# Side-chain edits in a helical minibinder against BasR

A tryptophan near the start of the target chain marks one end of a largely helical surface, where leucines and an isoleucine lie among charged residues. The target was BasR, a DNA-binding transcriptional regulator from Enterobacteriaceae, and the binder was a 64-residue miniprotein. All structures and binding effects here are model predictions and may differ from what experiments would show.

Target sequence: MRWKSYTARIRALLRRHNNQGESELIVGNLTLNMGRRQVWMSGEELILTPKEYALLSRLMLKAGSPVHREILYNDIYNWDNEPSTNTLEVHIHNLRDKVGKARIRTVRGFGYMLVANEEN

Starting binder: HMSPAERRRHLRYFSQLADALEVVMSRYRRRERENGGLSRRDRASLRELEDSYRFLQRAKRALQ

Folding the sequences together gives this model.
């Protein structure tokens, strides 16, 4: 399969509809820049591990909707590390410490959800 | 015959492209909510983005 030509077409599509790599997504006081792979909270950059970034960016993309734990696990698994003995729950715990414990809710039997605007 | 490291790099790249598509798609979906619909041109654009997103998701599954 020739993924190089397909991804080039997708990049061209993104340029046509948006500034590639400079798109920002805002969820409450969180700002995500996909091109820079950076997140700010209330104007201050969050210092995130690659796994924390993968989780937060996915949760922000789906803010207000639960994300299944298998999706989140696959996101952190795909960052060039063998699966850690640390569970998804450990990374979620660390992320909660950085963004606020009430911002990320556990959806029992399913996964996690970023609350779009809980602590105003 | 893709090495595990090469497979992981492709999966990461595909995920980054898919995330970027989701951002653009979310802007169209917000416009639809705010305006009570999309123009014919905007709907066609959203459909094209969605097709590309589905392609990336299939490609990721084939590598996993």
């Amino acid at each position: 399969m020739r993924w190089k030509s397909y991804t080039a077409r997708i990049r061209a599509l993104l340029r046509r509809h948006n500034n590639q790599g400079e798109s920002e997504l805002i969820v409450g006081n969180l700002t995500l820049n996909m091109g820079r792979r950076q997140v700010w909270m209330s104007g201050e950059e969050l210092i995130l591990t690659p796994k924390e970034y993968a989780l937060l960016s996915r949760l922000m993309l789906k803010a207000g909707s639960p994300v299944h734990r298998e999706i989140l696990y696959n996101d952190i698994y795909n960052w060039d590390n063998e699966p850690s003995t640390n569970t998804l729950e450990v990374h979620i715990h660390n992320l909660r410490d950085k963004v606020g414990k009430a911002r990320i809710r556990t959806v029992r039997g399913f996964g996690y959800m970023l609350v779009a605007n809980e602590e105003n | 015959h893709m090495s595990p490291a090469e497979r992981r790099r492709h999966l990461r790249y595909f995920s980054q492209l898919a995330d970027a598509l989701e951002v653009v798609m979310s802007r169209y979906r917000r416009r639809e909510r705010e305006n009570g619909g999309l123009s014919r041109r905007d709907r066609a654009s959203l459909r094209e983005l969605e097709d590309s997103y589905r392609f990336l998701q299939r490609a990721k599954r084939a590598l996993q």

The starting binder could not be placed reliably on the target. Each trial edited the parent, meaning the best design up to that point, and was compared with it.

## Trial 1: R27N

The R27N variant was predicted to bind better than the starting design. It settled into a defined pose, with N27, in binder helix 1, hydrogen-bonded to the backbone of target loop residues E22 and E24. A short amide can pair with exposed backbone groups and may have helped fix the helix against this loop. The variant became the parent.

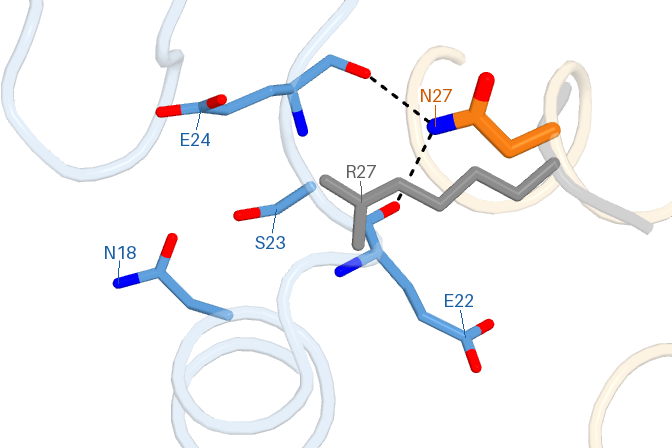
R27N beside target N18, E22, S23 and E24, with the old side chain in gray, the new one in orange and target residues in blue. These views use one predicted model apiece and draw its polar contacts as dashes; the description keeps to bonds found in a majority of the models.

## Trial 2: L56F

Relative to the parent, L56F made the modelled interaction much weaker. L56, in binder helix 2, had rested against target I10, whereas the variant had no dependable pose. The rigid ring may have been too bulky for the space that leucine filled. L56 was kept.

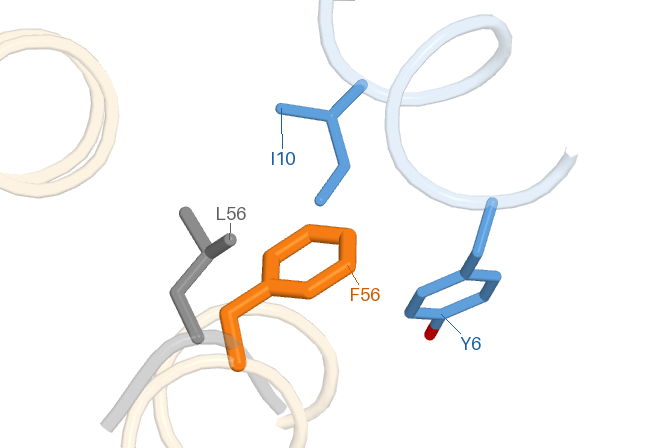
L56F near target Y6 and I10, with the variant superimposed on the parent's pose.

## Trial 3: L17P+V23A

Taken together, L17P+V23A strongly disfavored predicted binding. In helix 1, L17 had touched target T7, and V23 had nestled among target S23, E24, L25, M34 and L61. The variant could not be placed reliably and was dropped. Proline disrupts helices and alanine would leave the V23 site underfilled, so either edit could have been responsible.

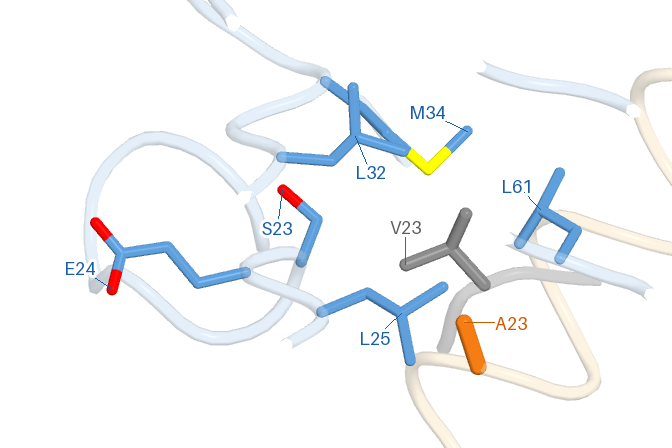
V23A among target S23, E24, L25, L32, M34 and L61.

## Trial 4: F55L

With F55L installed, the design was predicted to be an inferior binder. F55, in helix 2, had contacted target W3 and Y6, but leucine reached only Y6. Binder S52 also lost target I10, while binder L17 gained it. A broad ring probably suited this aromatic patch better, and F55 was retained.

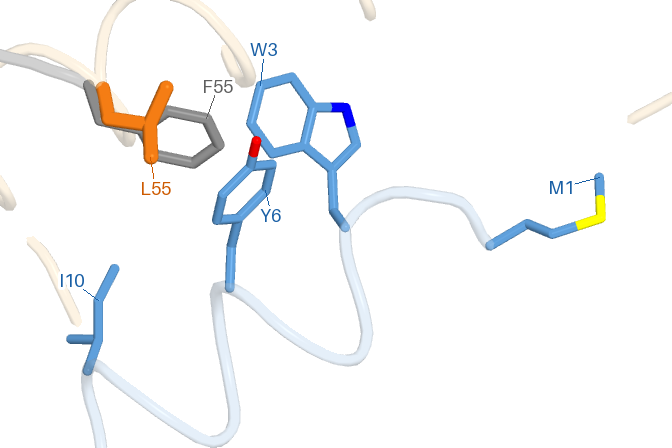
F55L near target M1, W3, Y6 and I10.

## Trial 5: E22D+V24A

For the E22D+V24A variant, the modelled interface bound less well. In helix 1, D22 preserved the glutamate's contact with target L61 and salt bridge to target K62. V24 had lain against target H17 and E22, whereas alanine made no consistent contact. This suggested V24A as the costlier edit, although neither was tested alone. The pair was discarded.

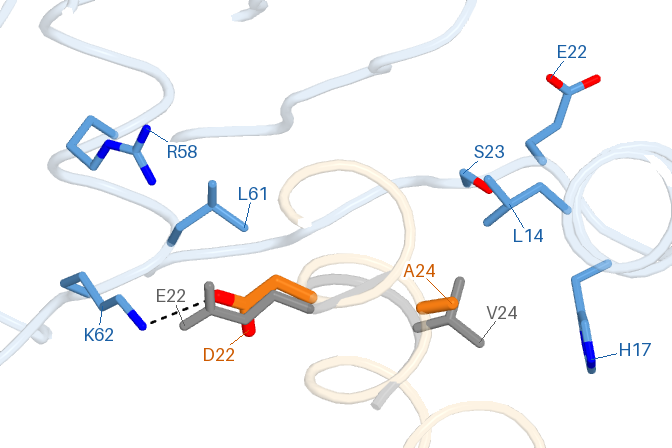
E22D+V24A with target L14, H17, E22, S23, R58, L61 and K62.

## Trial 6: F55W

Predicted binding of the F55W variant was judged about equivalent to the parent's. Tryptophan kept the contacts with target W3 and Y6 and extended to T7 and I10, and binder M2 also reached W3. However, binder R12, D19 and E22 lost contact with target W79, M34 and L61, respectively. The local gains may have been offset by these distant losses, and the parent was unchanged.

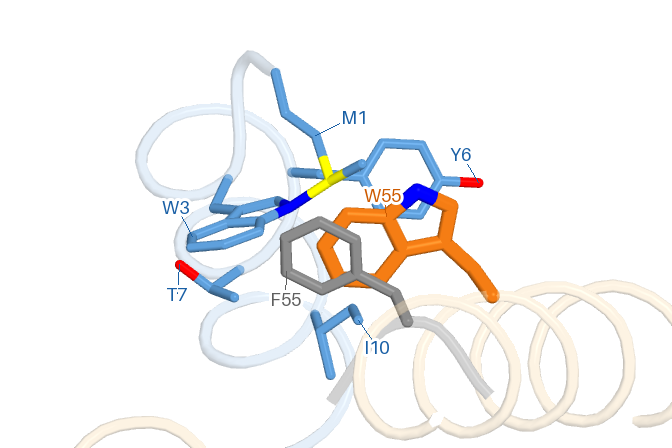
F55W with target M1, W3, Y6, T7 and I10.

## Trial 7: R31I

Relative to the parent, R31I weakened the predicted interaction. R31, in helix 1, had formed a salt bridge with target E22, which isoleucine cannot do. The variant lacked a well-defined pose, suggesting that this charge pair helped orient the binder. R31 stayed.

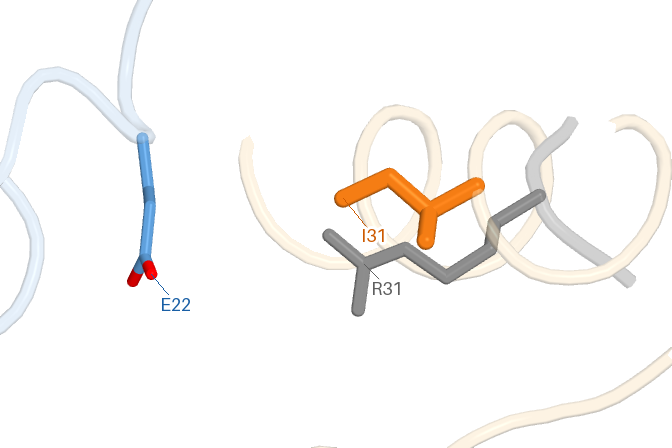
R31I beside target E22.

## Trial 8: S45N

On its own, S45N appeared neutral for predicted binding. S45, in helix 2, had only grazed target H17, and asparagine merely brushed R16 and H17. Elsewhere, binder L17 gained target I10 and binder D19 lost target M34. Position 45 seemed too peripheral for this polar exchange to matter, and the edit was not adopted.

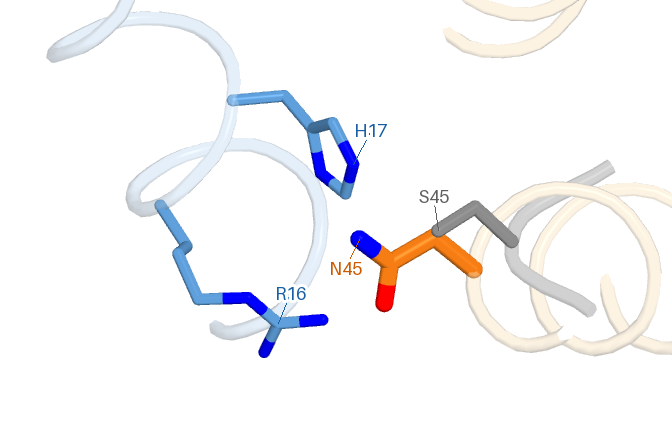
S45N near target R16 and H17.

## Trial 9: Y13E+A20Q

With Y13E+A20Q installed in helix 1, the design was predicted to be a superior binder. Y13 had contacted target T7, whereas E13 lay against target R11 and formed a salt bridge with it. Q20 kept alanine's contact with target L14 and extended to M34. Binder L17 also gained target I10 and R11, while binder R12 lost target N78. Charge pairing and longer reach could both have helped, but their contributions were not separated. Both edits were carried forward.

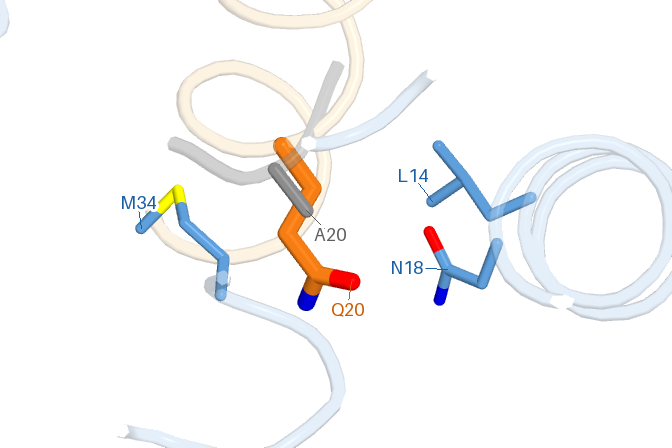
A20Q with target L14, N18 and M34.

## Trial 10: V24I

For the V24I variant, the modelled interface bound about as well as before. Both valine and isoleucine touched target H17, E22 and S23. The added carbon found no new partner, so valine appeared large enough and was kept.

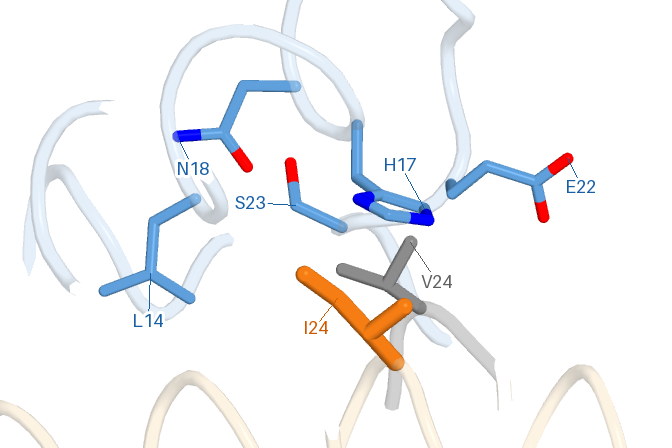
V24I with target L14, H17, N18, E22 and S23.

## Trial 11: F55G+L56M

The F55G+L56M variant was predicted to bind worse than the parent. Glycine gave up target W3 and scarcely reached Y6, while methionine preserved leucine's contact with target I10. Binder S52 lost I10, and binder R12 regained target N78. Losing the ring was a plausible cause, consistent with F55L, and glycine may also have loosened helix 2. An effect of L56M could not be excluded, and neither edit was kept.

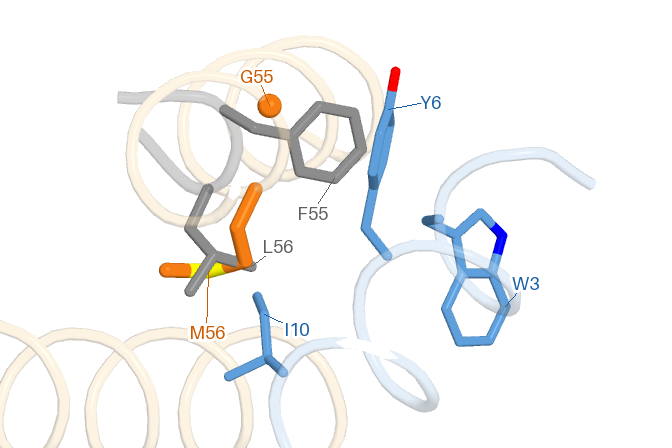
F55G+L56M near target W3, Y6 and I10.

## Trial 12: S26I

Relative to the parent, S26I made the predicted interaction much stronger. S26, in helix 1, had made only glancing contact with L25 on a target strand, whereas isoleucine packed against it. Covering this leucine with a branched nonpolar side chain probably buried hydrophobic surface that serine had left open. The variant became the parent.

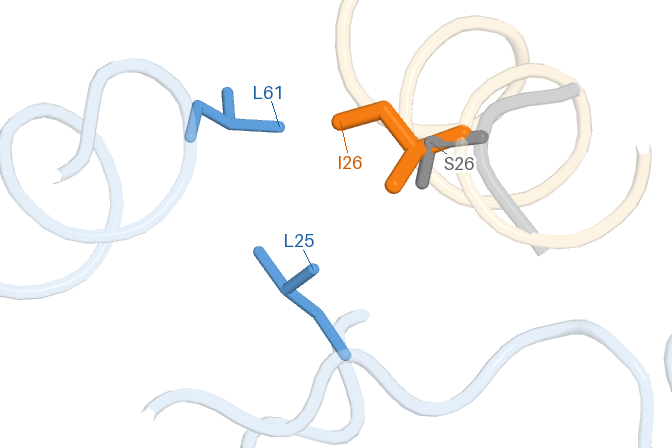
S26I with target L25 and L61.

## Trial 13: L21V

Taken alone, L21V left predicted binding about the same. L21, in helix 1, had spanned target I10 and L14, while the shorter valine reached only L14. Binder L17 also lost target I10, and binder L49 lost target H17. The contacts did not explain why these losses were tolerated. L21 remained.

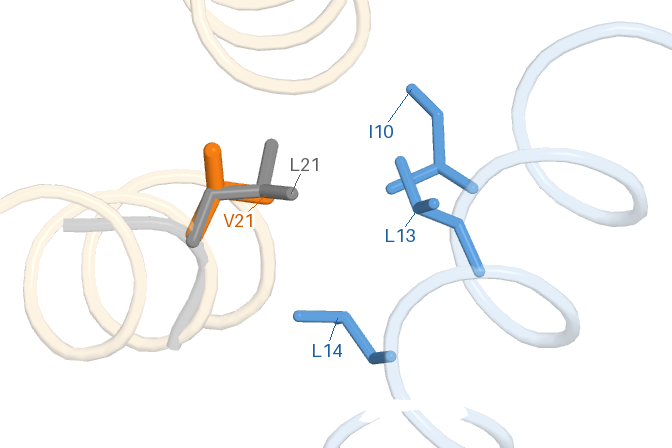
L21V with target I10, L13 and L14.

## Trial 14: L49E

With L49E installed, the design was expected to be a poorer binder. Like leucine, glutamate at this helix 2 position contacted target L13 and H17, and it added a hydrogen bond to H17. That bond may not have repaid the cost of stripping water from a carboxylate beside the nonpolar L13. The edit was rejected.

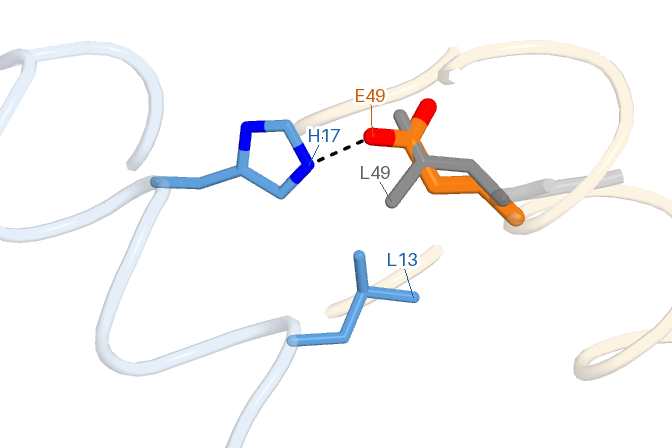
L49E against target L13 and H17.

## Trial 15: E48M

For the E48M variant, the modelled interface bound essentially no differently. Methionine, in helix 2, kept the contact with target L13 but lost glutamate's salt bridge to target R16. The bridge may have contributed little, or a better nonpolar match to L13 may have compensated. E48 was retained.

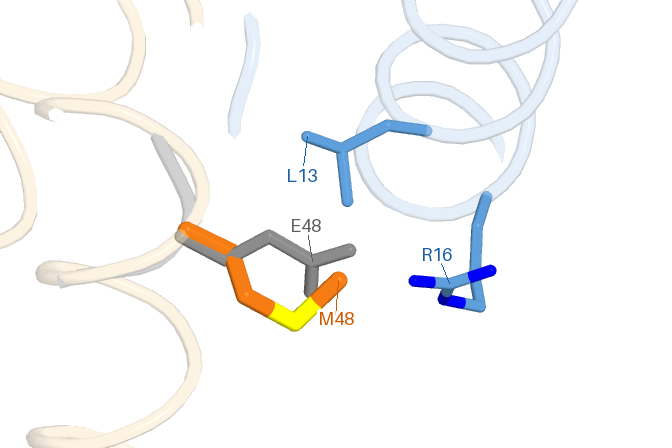
E48M near target L13 and R16.

## Trial 16: D19A

Predicted binding of the D19A variant was judged far worse than the parent's. D19, in helix 1, had sat against target M34 and L61 and formed a salt bridge with target R58. Alanine lost the bridge and only skimmed the nonpolar residues. Unlike the bridge at position 48, this combination of charge and close fit seemed hard to spare, and D19 was kept.

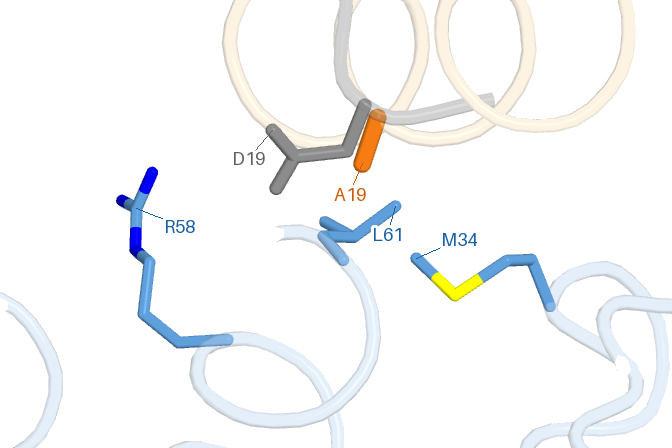
D19A with target M34, R58 and L61.

## Final design

The best design was the trial 12 variant, carrying Y13E+A20Q+S26I+R27N. It had a confidently modelled interface and was predicted to bind far better than the starting design.

Final binder: HMSPAERRRHLREFSQLADQLEVVMINYRRRERENGGLSRRDRASLRELEDSYRFLQRAKRALQ

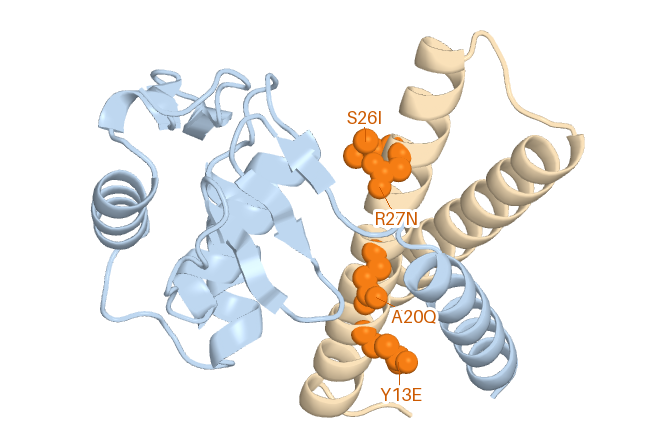
The final complex, with the target in pale blue, the binder in pale orange and side chains that differ from the start as orange spheres.

## What the predictions favor

In binder helix 1, the predictions favored an acid at position 19 facing target R58, a branched hydrophobe at 26 covering target L25, and asparagine at 27 and arginine at 31 engaging the loop around target E22. Binder E13 and Q20 were supported only as a pair, while valine and isoleucine served equally at 24. In helix 2, the predictions favored an aromatic residue at 55 against target W3 and Y6, leucine at 56 against target I10, and a nonpolar residue at 49 against target L13.

They disfavored alanine at binder position 19, isoleucine at 31, glutamate at 49, loss of the ring at 55 and phenylalanine at 56. Proline at 17 and alanine at 23 or 24 were suspect, but were tested only in combinations. Positions 21, 45 and 48 tolerated the edits tried. Across the interface, a well-placed side chain appeared to matter more than simply adding contacts.